# Shaping a minibinder for a SnoaL-like protein

An alanine, with only a methyl group for a side chain, sits at the heart of this binding site on a SnoaL-like domain-containing protein from Actinomycetes. Around it lies a mostly helical surface, where nonpolar residues are bordered by acidic ones.

Target sequence: MKSAGNRAAFETFVDLFYTQKRVADAFAYLVSDRYIQHNPTIADGPAAAIEMLAPKFDESPDASFEVQRILVDEDLAMVHVKASRPGAPDAAVADIYRFEDGRIVEHWDVLQQVPVHAAHDHPMF

Starting minibinder, 87 residues: SKKRMANAVDFAINFIKKKFNSPHLVGGTKSKTQYAITVFKLDGTKKALKLAKLVKKILSRLNKHPDKKSVKKALKEAKKIEKAIDQ

Computed backbone of the complex, before any changes:
């Protein structure tokens, strides 16, 4: 079943991209030249994504992206991330990716900043 | 594949063109060309590994000497890389 192969590849991608912040290497490893982008601030293709993300990842030594959860179901994969940067509130990020022929071809995301006040003591993570 | 390597060279060429228009641009440029280097290394053929070394050399030169003359030379070298991938 392709889901198991996609999961193994995705876990490597997640480690390269989020844990190690090696954006270009992660993209070269798994992202197709046909990379359809649904984040409205980023154009299609791996070049535009790398250009937008590199300042926030490779070039931001004090930023961290702590993986919380990974889900893979057939051709869809999701990583739940705690994003931390100096001088900004932490954020919960869900990055959603679609696989085609063993490569990532499409991306969506949602982001929610940690609020000052919460209805309970559970973390957002 | 030849197509993936060609697209990666286009990415590197476009970065070099940006450098030409802004010759003192620093920071962030490593990631923009590292993609091409890594695609060539993952291909792993003798030709691809030679091209990876050439792209790395071009990037290193531009980072050390970000002037118009160096950018023009780098663009000429990058076009040779693009043609070398095609045959």
């Amino acid at each position: 079943m392709k889901s198991a192969g996609n999961r193994a590849a995705f876990e490597t991608f997640v480690d390269l991209f989020y844990t190690q912040k090696r954006v270009a290497d992660a993209f070269a490893y798994l992202v197709s030249d046909r990379y359809i982008q649904h984040n409205p601030t980023i154009a299609d293709g791996p070049a535009a994504a790398i250009e937008m993300l590199a300042p926030k990842f490779d070039e931001s030594p004090d930023a961290s992206f702590e993986v919380q959860r990974i889900l893979v179901d057939e051709d869809l994969a999701m990583v739940h991330v705690k994003a931390s940067r100096p001088g900004a509130p932490d954020a919960a990020v869900a990055d959603i990716y679609r696989f085609e022929d063993g490569r990532i071809v499409e991306h969506w995301d949602v982001l929610q900043q940690v609020p000052v006040h919460a209805a309970h003591d559970h973390p957002m993570f | 594949s030849k197509k993936r390597m060609a697209n990666a060279v286009d990415f590197a060429i476009n970065f070099i063109k940006k450098k030409f228009n802004s010759p003192h641009l620093v920071g962030g440029t490593k990631s923009k060309t590292q993609y091409a280097i890594t695609v060539f290394k993952l291909d792993g053929t003798k030709k691809a590994l030679k091209l990876a070394k050439l792209v790395k050399k071009i990037l290193s030169r531009l980072n050390k000497h970000p002037d118009k003359k160096s950018v023009k030379k780098a663009l000429k070298e990058a076009k040779k890389i693009e043609k070398a991938i095609d045959q």

That alanine is target A28, and the binder faces the site with helices 1 and 2. Each step is compared with the parent, the best design so far. All structures and binding outcomes here are computed from modelled interfaces rather than measured.

## 1. G27→V

G27→V sharply lowers predicted affinity. This helix 2 glycine only grazes target E59, yet the variant has no reliable bound arrangement. Valine may crowd its surroundings or strain the backbone, but the contacts don't settle it.

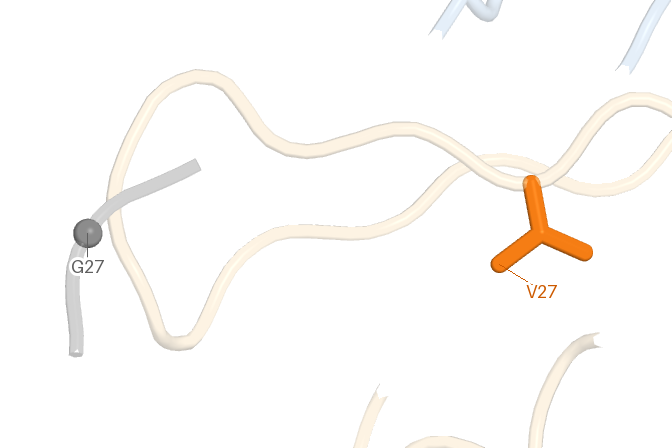
G27→V laid onto the parent's pose, old side chain gray and new orange, with no target residue (blue in the close-ups) near enough to draw. Each close-up shows one of several predicted models, with close polar atoms joined by dashes; the description keeps to bonds found in a majority of the models.

## 2. K32→L

K32→L greatly improves predicted binding and becomes the parent. On helix 2, lysine rests against target E51, whereas leucine settles onto target A47 and I50. Binder Y35 also gains contact with target A24, while binder R4 loses its salt bridge to target D33. Covering the nonpolar patch apparently outweighs that loss.

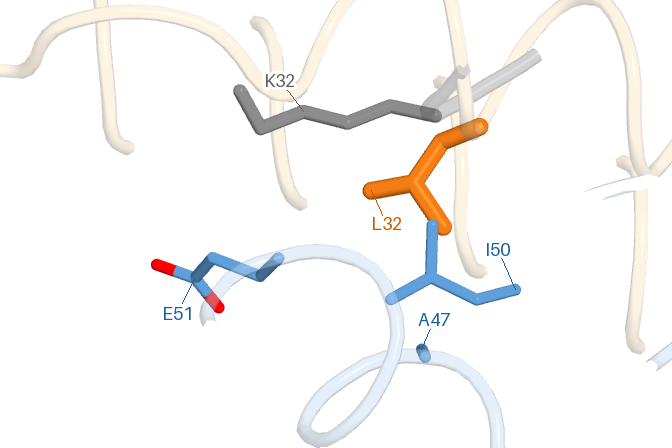
K32→L beside target A47, I50 and E51.

## 3. Y35→N

Y35→N ranks far worse. From helix 2, the tyrosine spans target A24, F27, A28, P46 and I50. With asparagine, no convincing complex emerges, probably because a short amide cannot cover this hydrophobic surface.

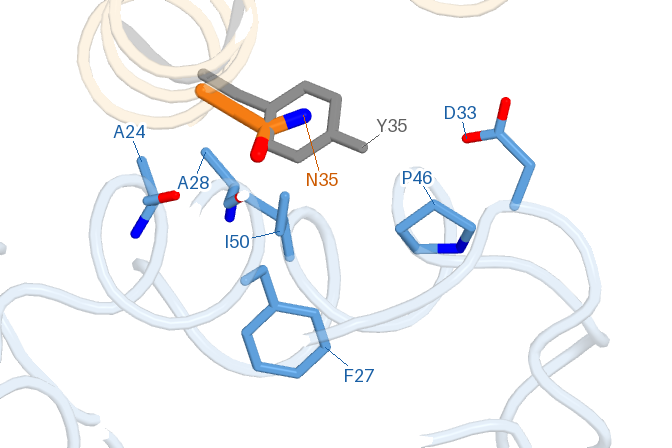
Y35→N laid onto the parent's pose, with target A24, F27, A28, D33, P46 and I50.

## 4. N7→Y

With N7→Y, predicted affinity falls steeply. The helix 1 asparagine hydrogen-bonds to target D33, while tyrosine merely leans against D33 and target P46. Extra bulk seems a poor substitute for giving the carboxylate a polar partner.

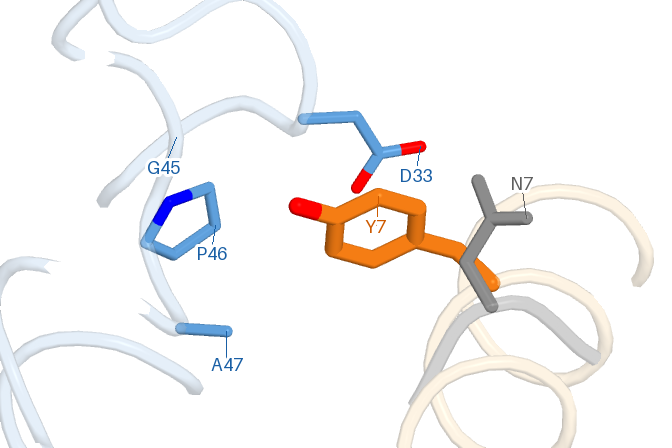
N7→Y near target D33, G45, P46 and A47.

## 5. R4→L + Y35→F

R4→L + Y35→F badly underperforms in silico. In the parent, R4 on helix 1 hydrogen-bonds to the backbone of target A28 and V31, which leucine's side chain cannot do. Phenylalanine keeps binder Y35's ring but drops its hydroxyl. The variant's placement is uncertain, and either swap could be responsible.

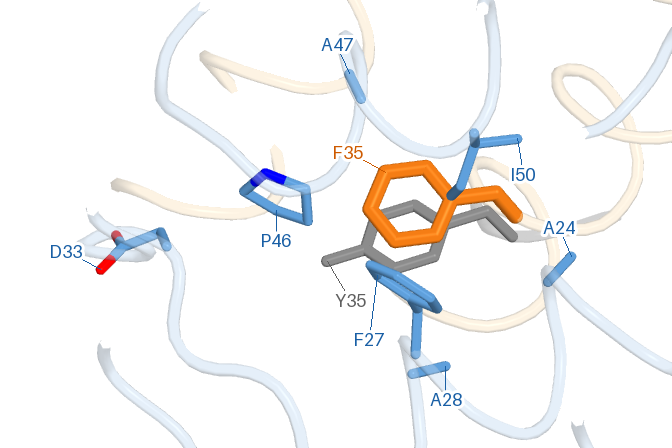
Y35→F among target A24, F27, A28, D33, P46, A47 and I50.

## 6. P23→E

P23→E reduces predicted binding. Neither residue at this binder loop position keeps contact with the target, so the interface offers no explanation. Proline's rigidity may help hold the loop in shape.

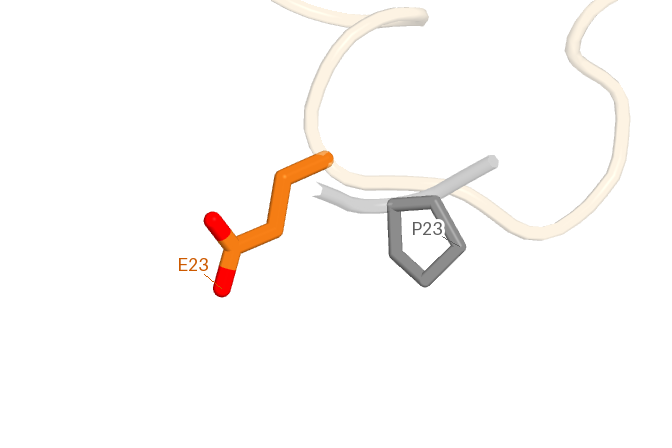
P23→E, with no target residue close enough to draw.

## 7. S31→Y + L32→Y

S31→Y + L32→Y ranks far below the parent. On helix 2, S31 hydrogen-bonds to target D58, and L32 covers target A47 and I50. The variant cannot be placed reliably. Adjacent tyrosines may be too bulky, though their effects cannot be separated.

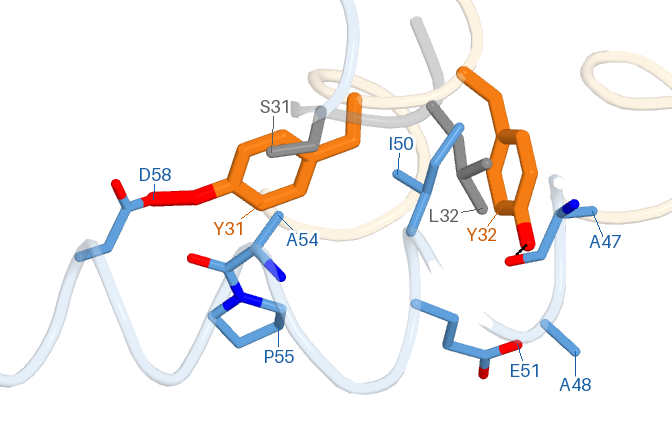
S31→Y + L32→Y facing target A47, A48, I50, E51, A54, P55 and D58.

## 8. V39→N

Predicted binding is greatly reduced by V39→N. This helix 2 valine sits against target A28, and asparagine leaves the docking uncertain. A methyl group offers an amide no hydrogen bond, so burying one here is probably costly.

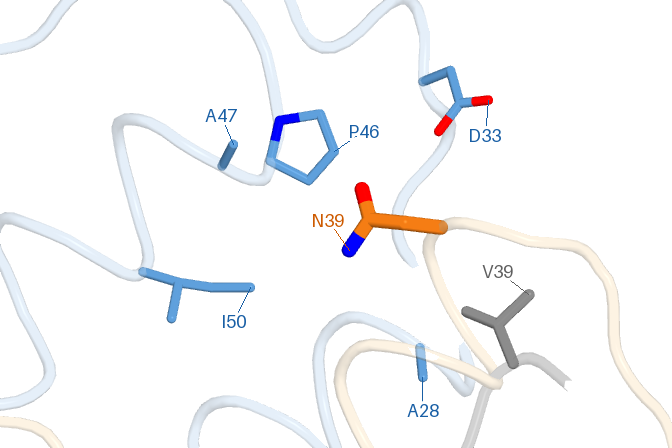
V39→N laid onto the parent's pose, with target A28, D33, P46, A47 and I50.

## 9. L42→Q

L42→Q underperforms in silico. Glutamine preserves this helix 2 position's contact with target A28 and adds a hydrogen bond to its backbone, but binder T38 loses its packing against target D25. The new bond may not repay the cost of taking a polar group out of water.

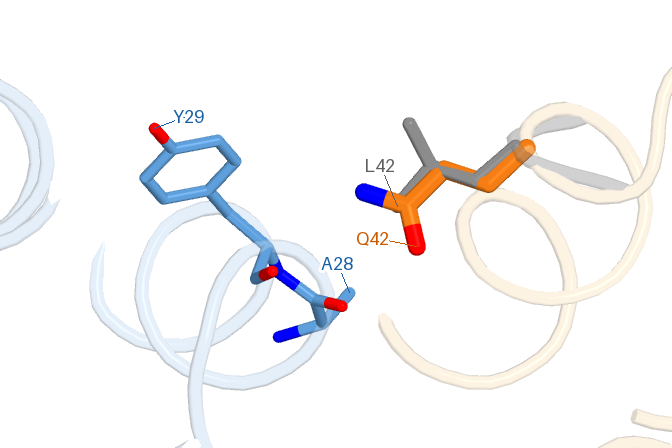
L42→Q beside target A28 and Y29.

## 10. K18→R

K18→R sends predicted affinity sharply down. The helix 1 lysine forms a salt bridge with target E51. Arginine keeps the charge yet yields no dependable complex, a loss the contacts do not explain.

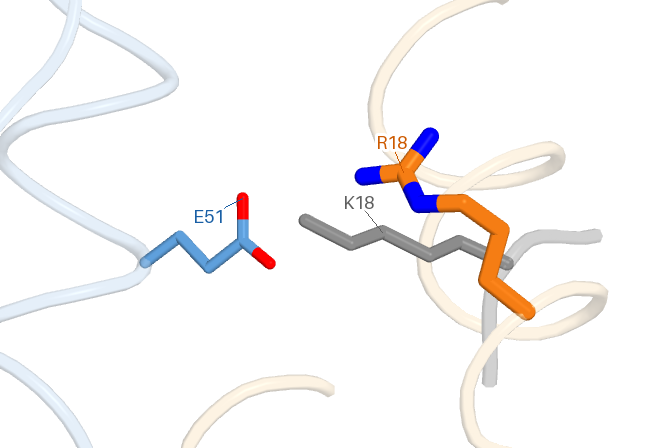
K18→R next to target E51.

## 11. L42→P

L42→P ranks much worse. Leucine lies against target A28, while the proline variant finds no clear binding position. Proline lacks the backbone NH that helical hydrogen bonding uses, so it probably distorts helix 2.

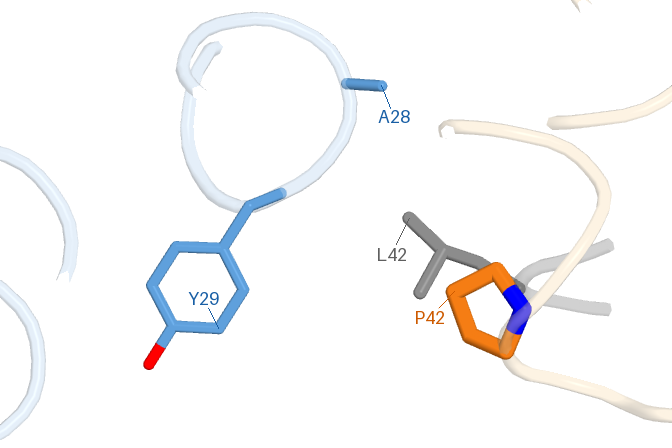
L42→P laid onto the parent's pose, with target A28 and Y29.

## 12. F15→D

F15→D strongly reduces predicted binding. The helix 1 phenylalanine rests on target E51, and aspartate puts a negative charge beside that glutamate. The binder shifts, losing the hydrogen bond from its G28 backbone to target E59 and the contact between its Y35 and target A24. Charge repulsion is a likely contributor.

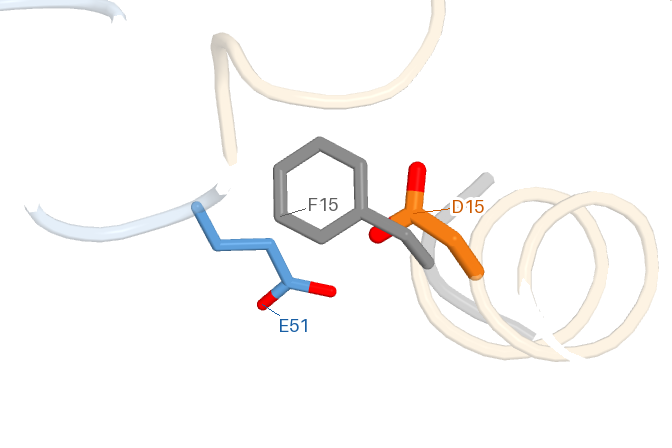
F15→D beside target E51.

## 13. Y35→R

Y35→R underperforms by a wide margin in silico. Tyrosine fills the hydrophobic patch around target F27 and I50, whereas arginine gives no trustworthy pose. Together with step 3, this suggests that strongly polar side chains, long or short, are poor replacements for the ring.

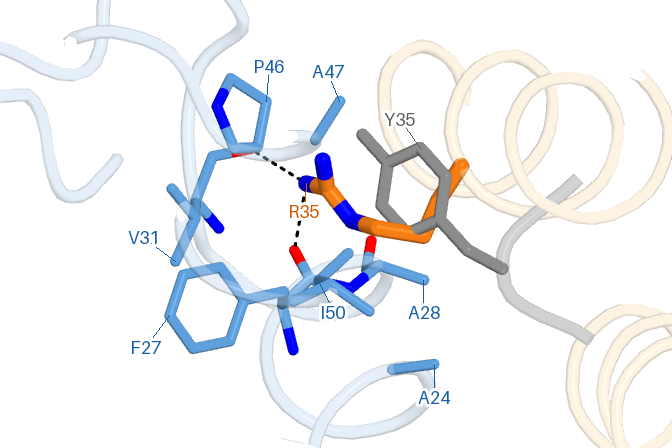
Y35→R among target A24, F27, A28, V31, P46, A47 and I50.

## 14. T38→L

Predicted affinity drops heavily with T38→L. Both residues reach from helix 2 to target D25 and A28, but only threonine hydrogen-bonds to D25. Binder Y35 also loses contact with target A24, and binder V39 with target A28, suggesting that the larger leucine props its neighbours away.

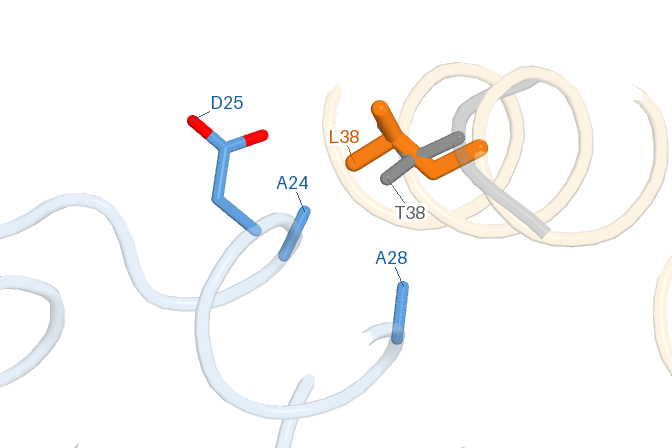
T38→L against target A24, D25 and A28.

## 15. F11→A + G28→V

F11→A + G28→V outperforms the parent in silico, and both swaps carry forward. On helix 1, F11 rests against target A47, which alanine only brushes. On helix 2, valine trades glycine's backbone hydrogen bond to target E59 for packing against target E51 and P55.

Binder H24 now meets P55 too, while binder K18 loses its salt bridge to E51 and binder S31 its hydrogen bond to target D58. The added packing may outweigh these losses, but neither swap can be credited alone.

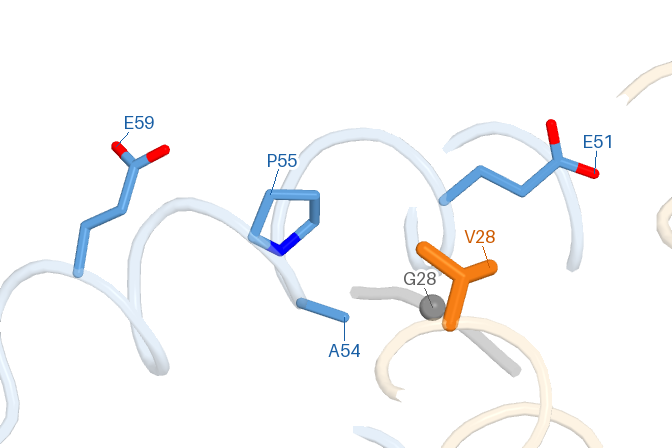
G28→V near target E51, A54, P55 and E59.

## 16. E82→R

With E82→R, predicted affinity rises, and the variant becomes the parent. Neither residue at this helix 4 position makes a lasting target contact, so the cause is unclear. A more positive binder might suit the acidic site from a distance.

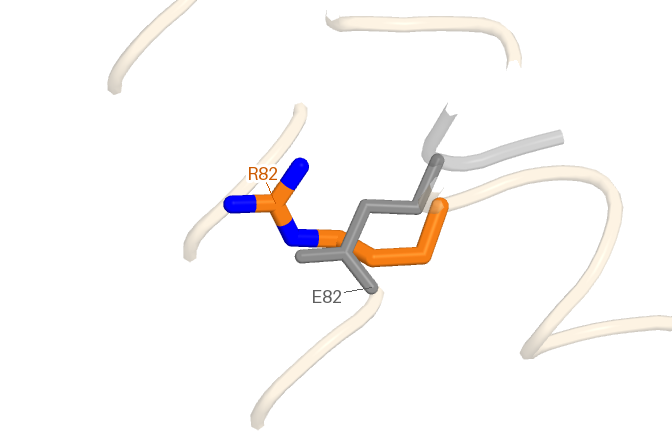
E82→R, with no target residue near enough to show.

## 17. L32→S

L32→S ranks far worse than the parent. Leucine covers target A47 and I50, whereas serine scarcely reaches I50. Alongside steps 2 and 7, this points to a medium-sized hydrophobic side chain as the best fit tried here.

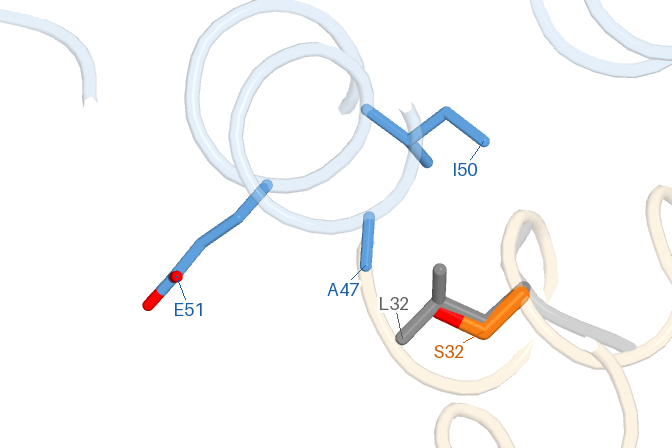
L32→S beside target A47, I50 and E51.

## The resulting design

The best design comes from step 16 and carries F11→A + G28→V + K32→L + E82→R. It far outperforms the start in silico, and its interface is predicted with confidence.

Final sequence: SKKRMANAVDAAINFIKKKFNSPHLVGVTKSLTQYAITVFKLDGTKKALKLAKLVKKILSRLNKHPDKKSVKKALKEAKKIRKAIDQ

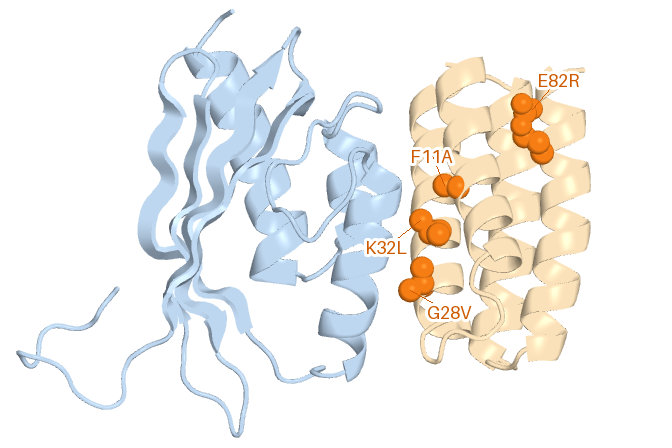
The whole final complex, target pale blue and binder pale orange, with side chains that differ from the start as orange spheres.

## What this target wants

The predictions favor a binder whose helix 2 carries a nonpolar core. That means an aromatic Y35 against target F27 and its neighbours, a leucine at 32 over target A47 and I50, and aliphatic V39 and L42 around target A28. On helix 1, F15's ring suits target E51 far better than an acid does. Binder V28 extends the packing to target P55, though it is tested only alongside binder A11.

Around that core, the predictions favor compact hydrogen-bonding side chains, with binder N7 meeting target D33 and binder T38 meeting target D25. Binder R4 bonds to the target backbone, but its contribution is never isolated. They also favor binder K18, P23, G27 and R82, for reasons the final contacts leave open.

The changes to avoid, by these predictions, are polar residues in the core, bulk in place of the compact hydrogen-bond partners, negative charge beside target E51 and proline at binder position 42.